Designing a minibinder against SpoVG

The surface our binder covers on SpoVG, a putative septation protein from bacteria, is a patch of strands, the loops around them and one side of a helix. The binder is a helical protein of 74 residues. Every structure and every verdict on binding here comes from computation, not experiment.

Target sequence: MEVTEVRVFPVNEEKLKAYVTITFDDCFVVRDLKVINGNNGLFVAMPSKKRKDGTFKDTAHPLNNETRKMIEEKVLAEYEREIQRI

Starting binder: MSAEDRRDVRAILRLARISPYMAGDAAINYLLERPSEEVYFALITRLRRAAARHSKEAMDIVGEFENLWLSYQQ

Computed backbone of the complex, before any changes:
Amino acid sequence: MEVTEVRVFPVNEEKLKAYVTITFDDCFVVRDLKVINGNNGLFVAMPSKKRKDGTFKDTAHPLNNETRKMIEEKVLAEYEREIQRI
Amino acid sequence: MSAEDRRDVRAILRLARISPYMAGDAAINYLLERPSEEVYFALITRLRRAAARHSKEAMDIVGEFENLWLSYQQ
């Protein structure tokens, strides 16, 4: 399973830097990932949203450390490329 | 903490019993939308404990929740 596309939508706030959409193997998309500026630098959070009834919407997340790191690496590389186009 | 915050903290901690990773993501997104010292301290110890019993990636994402909070302290 490979990330085949990353779309970065910068918002350039102090903590929230961008919204991100990723595509796996050209056939599966995950929306609303975020690039966040934390105390030890940028990291990527998976989508999460509270519903009106107070429960949290189950979305997508990595199941192992290797996958988490791969997603983060691909997203942050594209984020850096996107902000350098200014 | 507001009554809404208390309910949401309980919901996140309930989620942590199923997936500490998803609870960590929920906590990050919650704090990002509404920064709150009371919410952070209500969550951090129990999220850390749940993640430590679960997986390294869960521990890592709870660490990023802590990193987000620390970034507000500047």
């Amino acid at each position: 399973m490979e990330v085949t596309e990353v779309r970065v939508f910068p918002v350039n706030e102090e903590k929230l830097k961008a919204y991100v959409t990723i595509t796996f193997d050209d056939c599966f998309v995950v929306r609303d990932l975020k690039v966040i500026n934390g105390n030890n630098g940028l990291f990527v959070a998976m989508p999460s949203k509270k519903r009106k009834d107070g429960t949290f919407k189950d979305t997508a997340h990595p199941l192992n450390n290797e996958t988490r790191k791969m997603i983060e690496e691909k997203v942050l590389a594209e984020y850096e490329r996107e902000i350098q186009r200014i | 903490m507001s009554a809404e915050d208390r309910r949401d903290v309980r919901a996140i901690l309930r989620l942590a019993r199923i997936s500490p990773y998803m609870a960590g993501d929920a906590a990050i997104n919650y704090l990002l939308e509404r920064p709150s010292e009371e919410v952070y301290f209500a969550l951090i110890t129990r999220l850390r404990r749940a993640a430590a019993r679960h997986s390294k990636e869960a521990m890592d994402i709870v660490g990023e929740f802590e990193n987000l909070w620390l970034s507000y302290q500047q």

Binder helix 1 lies against target K50 and F56. Helix 2 crosses target K34, F43, M46 and H61, and helix 4 runs from target N64 to K15 and N39. Each design mutates the template, meaning the best binder so far, and only an improvement is carried forward.

Suppose we introduce M22R and E57Q. M22, on helix 2, rests against target H61, and E57, on helix 4, against target N64. What happens to binding?

Result: Predicted binding increases, and this becomes the template. R22 keeps target H61 and adds a salt bridge to D58 and a hydrogen bond to the K57 backbone. Q57 bonds to the target P62 backbone, and binder D25 gains a salt bridge to target R68. The added polar contacts probably help, though neither mutation can take sole credit.

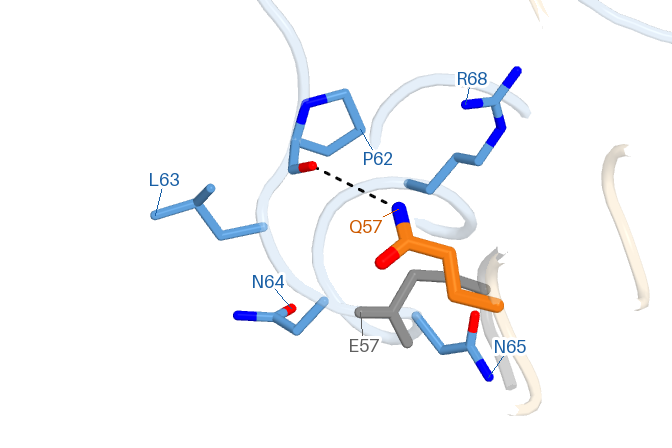
E57Q beside target P62, N64 and N65, with the old side chain gray, the new one orange and target residues blue. Only one of the repeated predictions is pictured each time, with dashes for its possible hydrogen bonds; the discussion ignores those that don't recur across predictions.

How would you rate K56D with E64R, both on helix 4? K56 only grazes target N65, while E64 lies on target F43, near the like charge of E72.

Result: Harmful to predicted binding. D56 has no stable contact. R64 pairs with target E72 but approaches positive R68, so it may trade one repulsion for another.

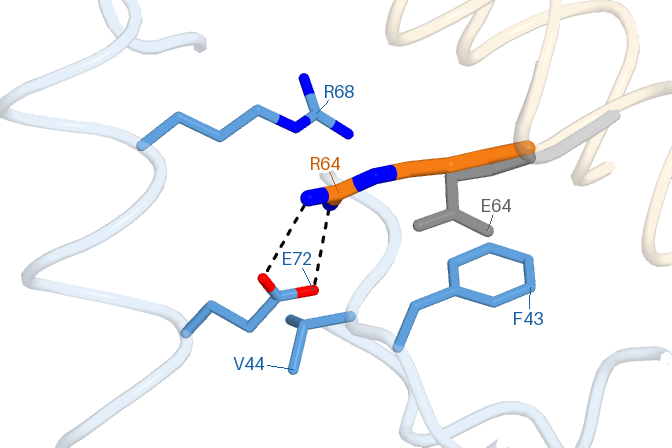
E64R with target F43, R68 and E72.

On helix 4, D60 brushes target N65, and N67 hydrogen-bonds to target N40 and the N39 backbone. Can a design with D60M and N67H out-bind the template?

Result: No, it is predicted to fall far short. H67 keeps both bonds and M60 remains peripheral. Binder L15 leaves target F56 and binder R22 loses its backbone bond, but these small shifts hardly explain so large a drop.

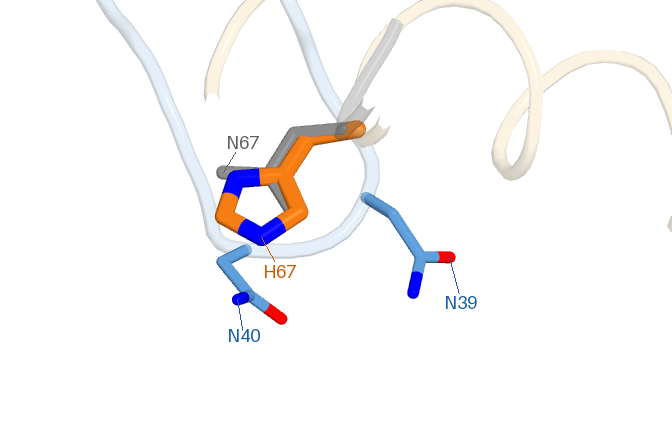
N67H with target N39 and N40.

What do D25S and L70N do to binding? D25, on helix 2, bonds to the target M46 backbone and pairs with R68. L70, on helix 4, touches target N39.

Result: They greatly impair predicted binding. S25 keeps the backbone bond and N70 still meets target N39. Serine gives up both packing and the salt bridge with nothing in return, which may account for part of the loss.

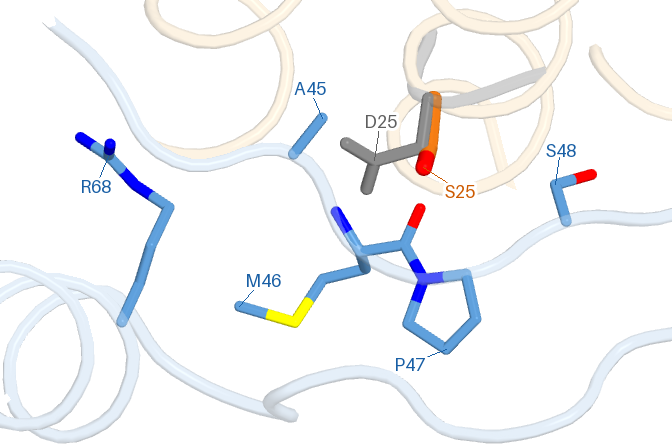
D25S with target A45, M46 and R68.

Now take D25E alone, lengthening the acid that contacts target M46 and R68 by one carbon. What happens to binding?

Result: Predicted binding decreases sharply. No reliable placement of the binder emerges, so there are no contacts to interpret. Keeping the charge is evidently not enough.

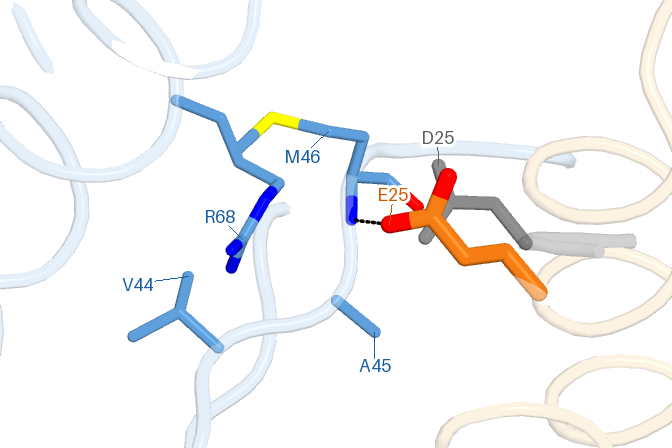
D25E with target V44, A45, M46 and R68.

How would you rate Q57H with E64N? Q57 bonds to the target P62 backbone and touches N64 and N65, while E64 sits on target F43.

Result: Most likely neutral, by prediction, so the template stays. H57 bonds to target N65 instead. The new asparagine keeps target F43 without the repulsion from E72, so gains and losses may cancel.

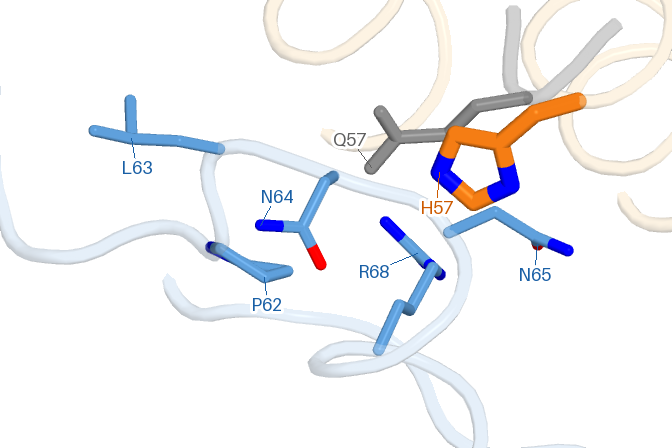
Q57H with target P62, N64, N65 and R68.

Late in helix 4, S71 hydrogen-bonds to target K15 and nestles against G38 and N39. Q74, in the tail, skims target N39. Can a design with S71D and Q74I beat the template?

Result: No, its predicted binding is far weaker, with no trustworthy pose. A charged aspartate may fit the serine's niche poorly, though the isoleucine could also be responsible.

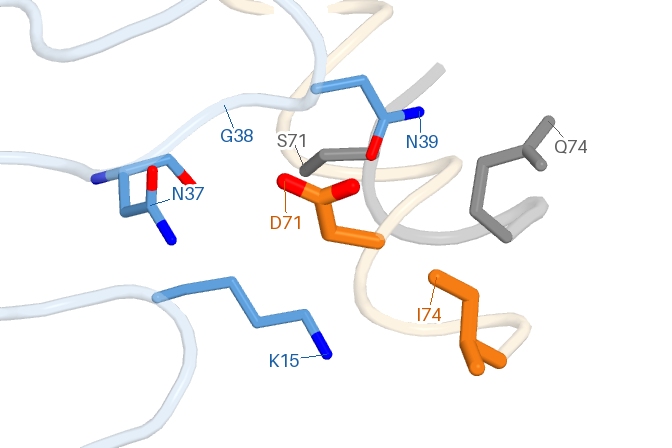
S71D and Q74I with target K15, G38 and N39.

What do L32R and Y72L do to binding? L32, on helix 2, lies against target K15, L16 and I36, and Y72, on helix 4, also leans on target K15.

Result: They severely impair predicted binding, and the pose becomes uncertain. One plausible cause is a positive charge placed on a greasy patch beside a lysine.

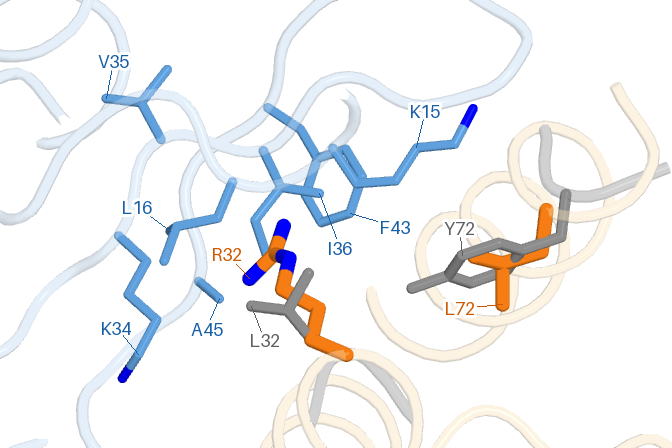
L32R and Y72L, laid onto the earlier design's pose, with target K15, L16, K34 and I36.

Suppose we introduce L15A and E64Y. L15, on helix 1, touches target F56, and E64 touches target F43. What happens to binding?

Result: Predicted binding decreases. Y64 keeps target F43 and hydrogen-bonds to E72, while A15 makes no lasting contact. Thinner cover over target F56 might matter, but the neutral Q57H and E64N design also loses that contact.

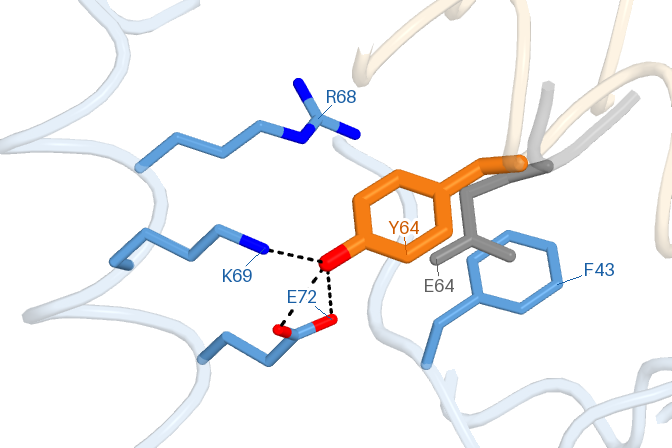
E64Y with target F43, R68 and E72.

How would you rate D8V with Q74H? D8, on helix 1, forms a salt bridge with target K50, and Q74 just reaches target N39.

Result: Harmful, by prediction. V8 still touches target K50 but cannot pair with its charge, and H74 finds no steady partner. The lost bridge is a reasonable suspect.

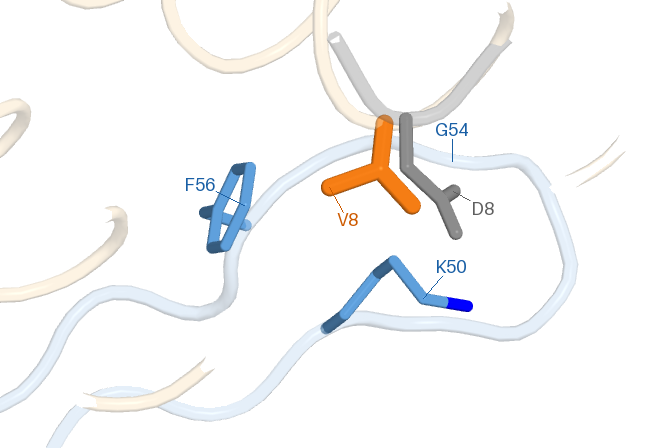
D8V with target K50, G54 and F56.

E64M alone removes the acid that lies on target F43 near E72. Can this design out-bind the template?

Result: No, the prediction is about a tie, and the template stays. M64 keeps target F43, while binder L15, R22 and Q57 each lose a contact. Removing the nearby like charge seems to bring little net benefit.

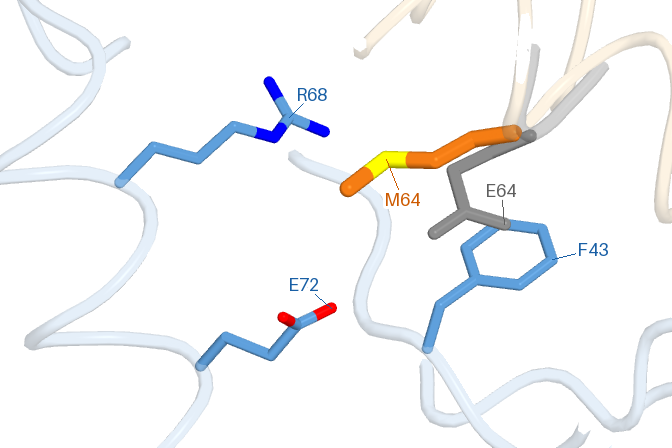
E64M with target F43, R68 and E72.

I12, on helix 1, rests on the ring of target F56. What does I12R do to binding?

Result: It impairs predicted binding. R12 still reaches the ring, but binder R22 loses its salt bridge to target D58, even as binder E64 gains one to target R68. A compact hydrophobic side chain probably suits this spot better.

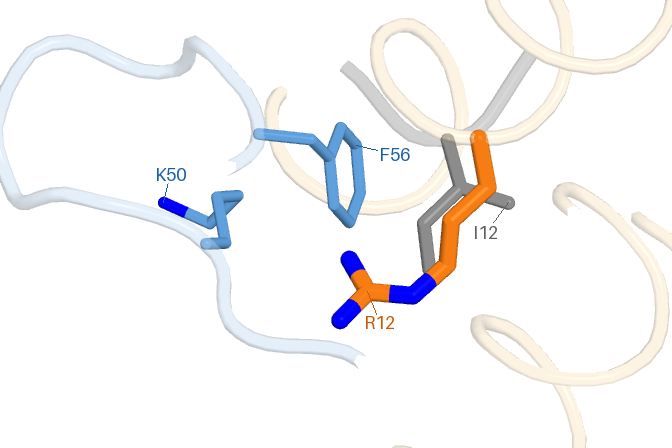
I12R with target K50 and F56.

Suppose we introduce D25Y and E64D. D25 holds the target M46 backbone and R68, and E64 lies on target F43. What happens to binding?

Result: Predicted binding increases, giving a new template. Y25 gives up both polar links but spreads over target A45, M46 and H61, while D64 keeps target F43. Binder D60 now pairs with target R68, and binder L68 reaches target F43. Broader packing with a replacement salt bridge may explain the gain, which belongs to the pair.

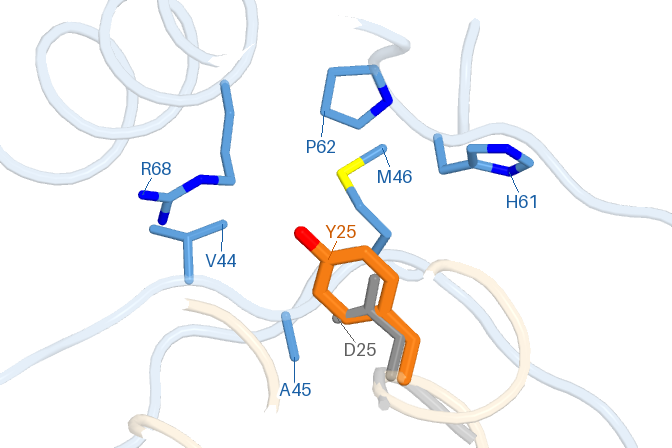
D25Y with target A45, M46, H61 and R68.

How would you rate Y25E with Q74D? Y25 covers target A45, M46 and H61, and Q74 grazes target N39.

Result: Very harmful to predicted binding. E25 bonds to the target M46 backbone but leaves A45 and H61, and D74 has no stable contact. One hydrogen bond seems a poor exchange for the ring's packing.

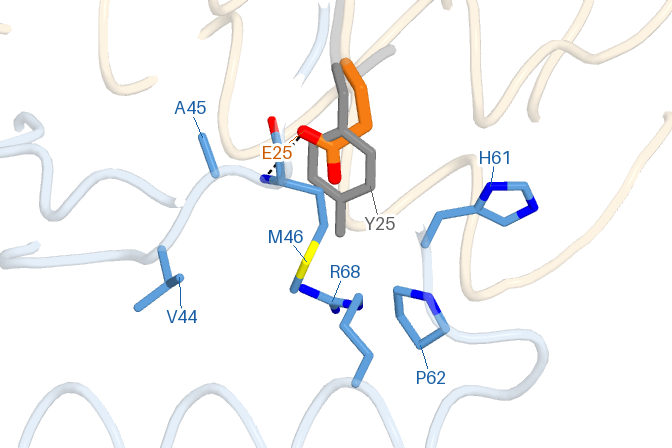
Y25E with target A45, M46 and H61.

R22 now bonds to the backbone of target F56 and K57, pairs with D58 and touches H61. Can R22S out-bind the template?

Result: No, it is predicted to fall short. S22 hydrogen-bonds to target D58, but the salt bridge, both backbone bonds and the histidine contact go. Arginine's reach and charge probably both count.

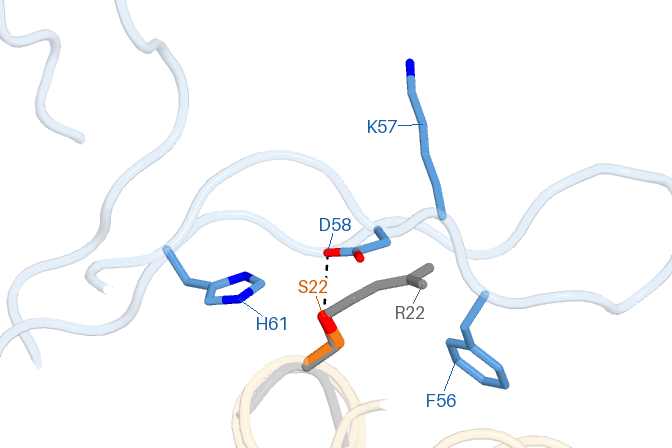
R22S with target F56, K57, D58 and H61.

What do Y25H and N67M do to binding? Y25 spans target A45, M46 and H61, and N67 bonds to target N39 and N40.

Result: They strongly impair predicted binding. H25 gains a bond to the target M46 backbone but misses H61. M67 keeps the backbone bond to target N39 and loses the bond to N40. Either loss could contribute.

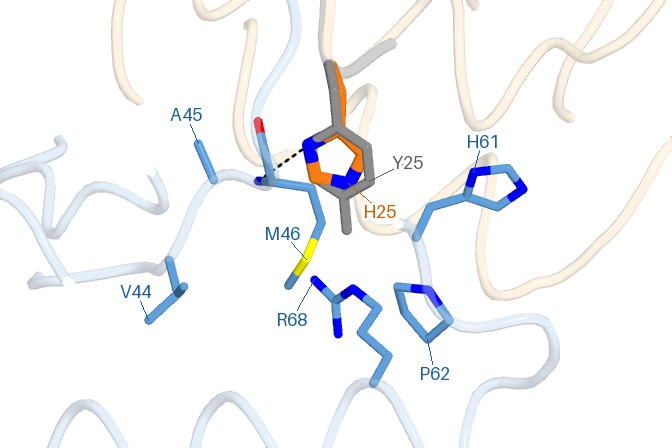
Y25H with target A45, M46 and H61.

Consider Y25F with Q74T, which removes the hydroxyl from the ring on target A45, M46 and H61 and shortens the tail residue near target N39. What happens to binding?

Result: Predicted binding decreases steeply. F25 touches target R68 in place of H61, T74 has no steady partner, and binder R22 loses both backbone bonds. The hydroxyl may help position the ring, although it shows no hydrogen bond to the target and the tail mutation clouds the comparison.

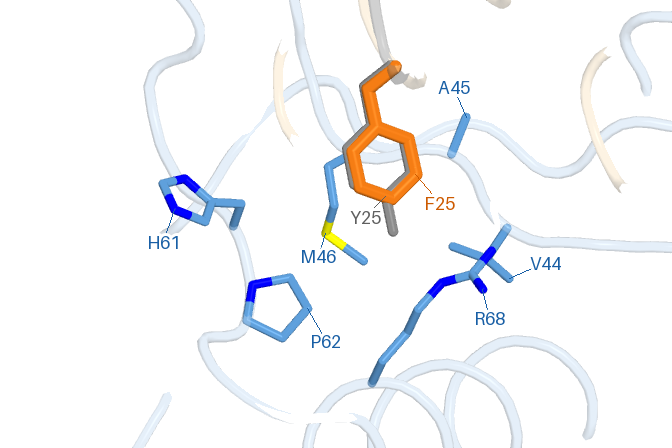
Y25F with target A45, M46, H61 and R68.

How would you rate Y21D? This helix 2 tyrosine lies against target H61 and L63.

Result: Beneficial, by prediction, and it becomes the template. D21 touches only target H61, while binder Q57 settles against target P62 and binder D60 bonds to target N65. Removing bulk may let helix 4 seat more closely.

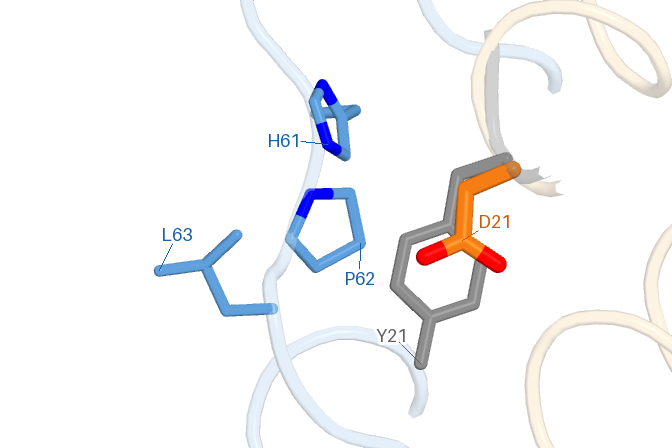
Y21D with target H61, P62 and L63.

L32 contacts target K15, L16, K34 and I36, while D60 bonds to target N65 and pairs with R68. Can a design with L32E and D60V out-bind the template?

Result: No, it is predicted to fall far short, without a dependable pose. Putting charge on a hydrophobic patch and removing a salt bridge could each be costly.

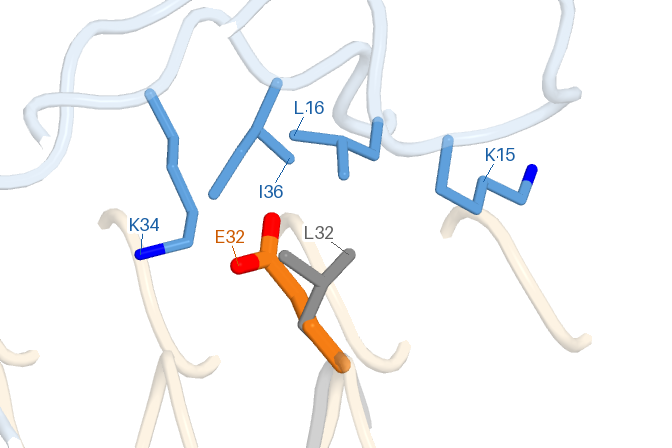
L32E, laid onto the earlier design's pose, with target K15, L16, K34 and I36.

The best design overall carries Y21D, M22R, D25Y, E57Q and E64D. It is predicted to bind far better than the start, with a confidently modelled interface.

Final binder: MSAEDRRDVRAILRLARISPDRAGYAAINYLLERPSEEVYFALITRLRRAAARHSKQAMDIVGDFENLWLSYQQ

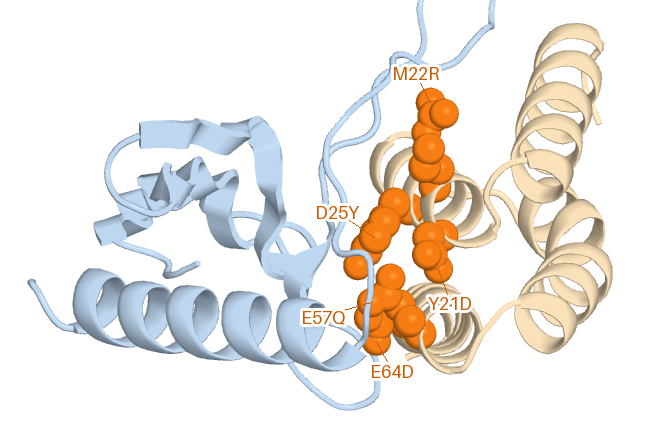
The final complex, with the target pale blue, the binder pale orange and side chains that differ from the start as orange spheres.

So what does SpoVG want from a binder? On helix 2, the predictions favor arginine at 22 to reach target D58 and the neighboring backbone, tyrosine at 25 across target A45, M46 and H61, and aspartate over tyrosine at 21. They favor hydrophobic side chains at binder 12 and probably 15, over target F56, and leucine at 32 against target L16 and I36.

Around these, the favored design places acids at binder 8 and 60, facing target K50 and R68, and keeps binder N67 and S71 hydrogen-bonded to the target loops bearing N39 and K15. Binder position 64 is more tolerant, since every side chain tried there still touches target F43.

The predictions argue against arginine at 12, serine at 22 and glutamate at 25. Less firmly, because the mutations come in pairs, they discourage charge at 32 or 71, serine, histidine or phenylalanine at 25, and replacing binder N67 or Q74.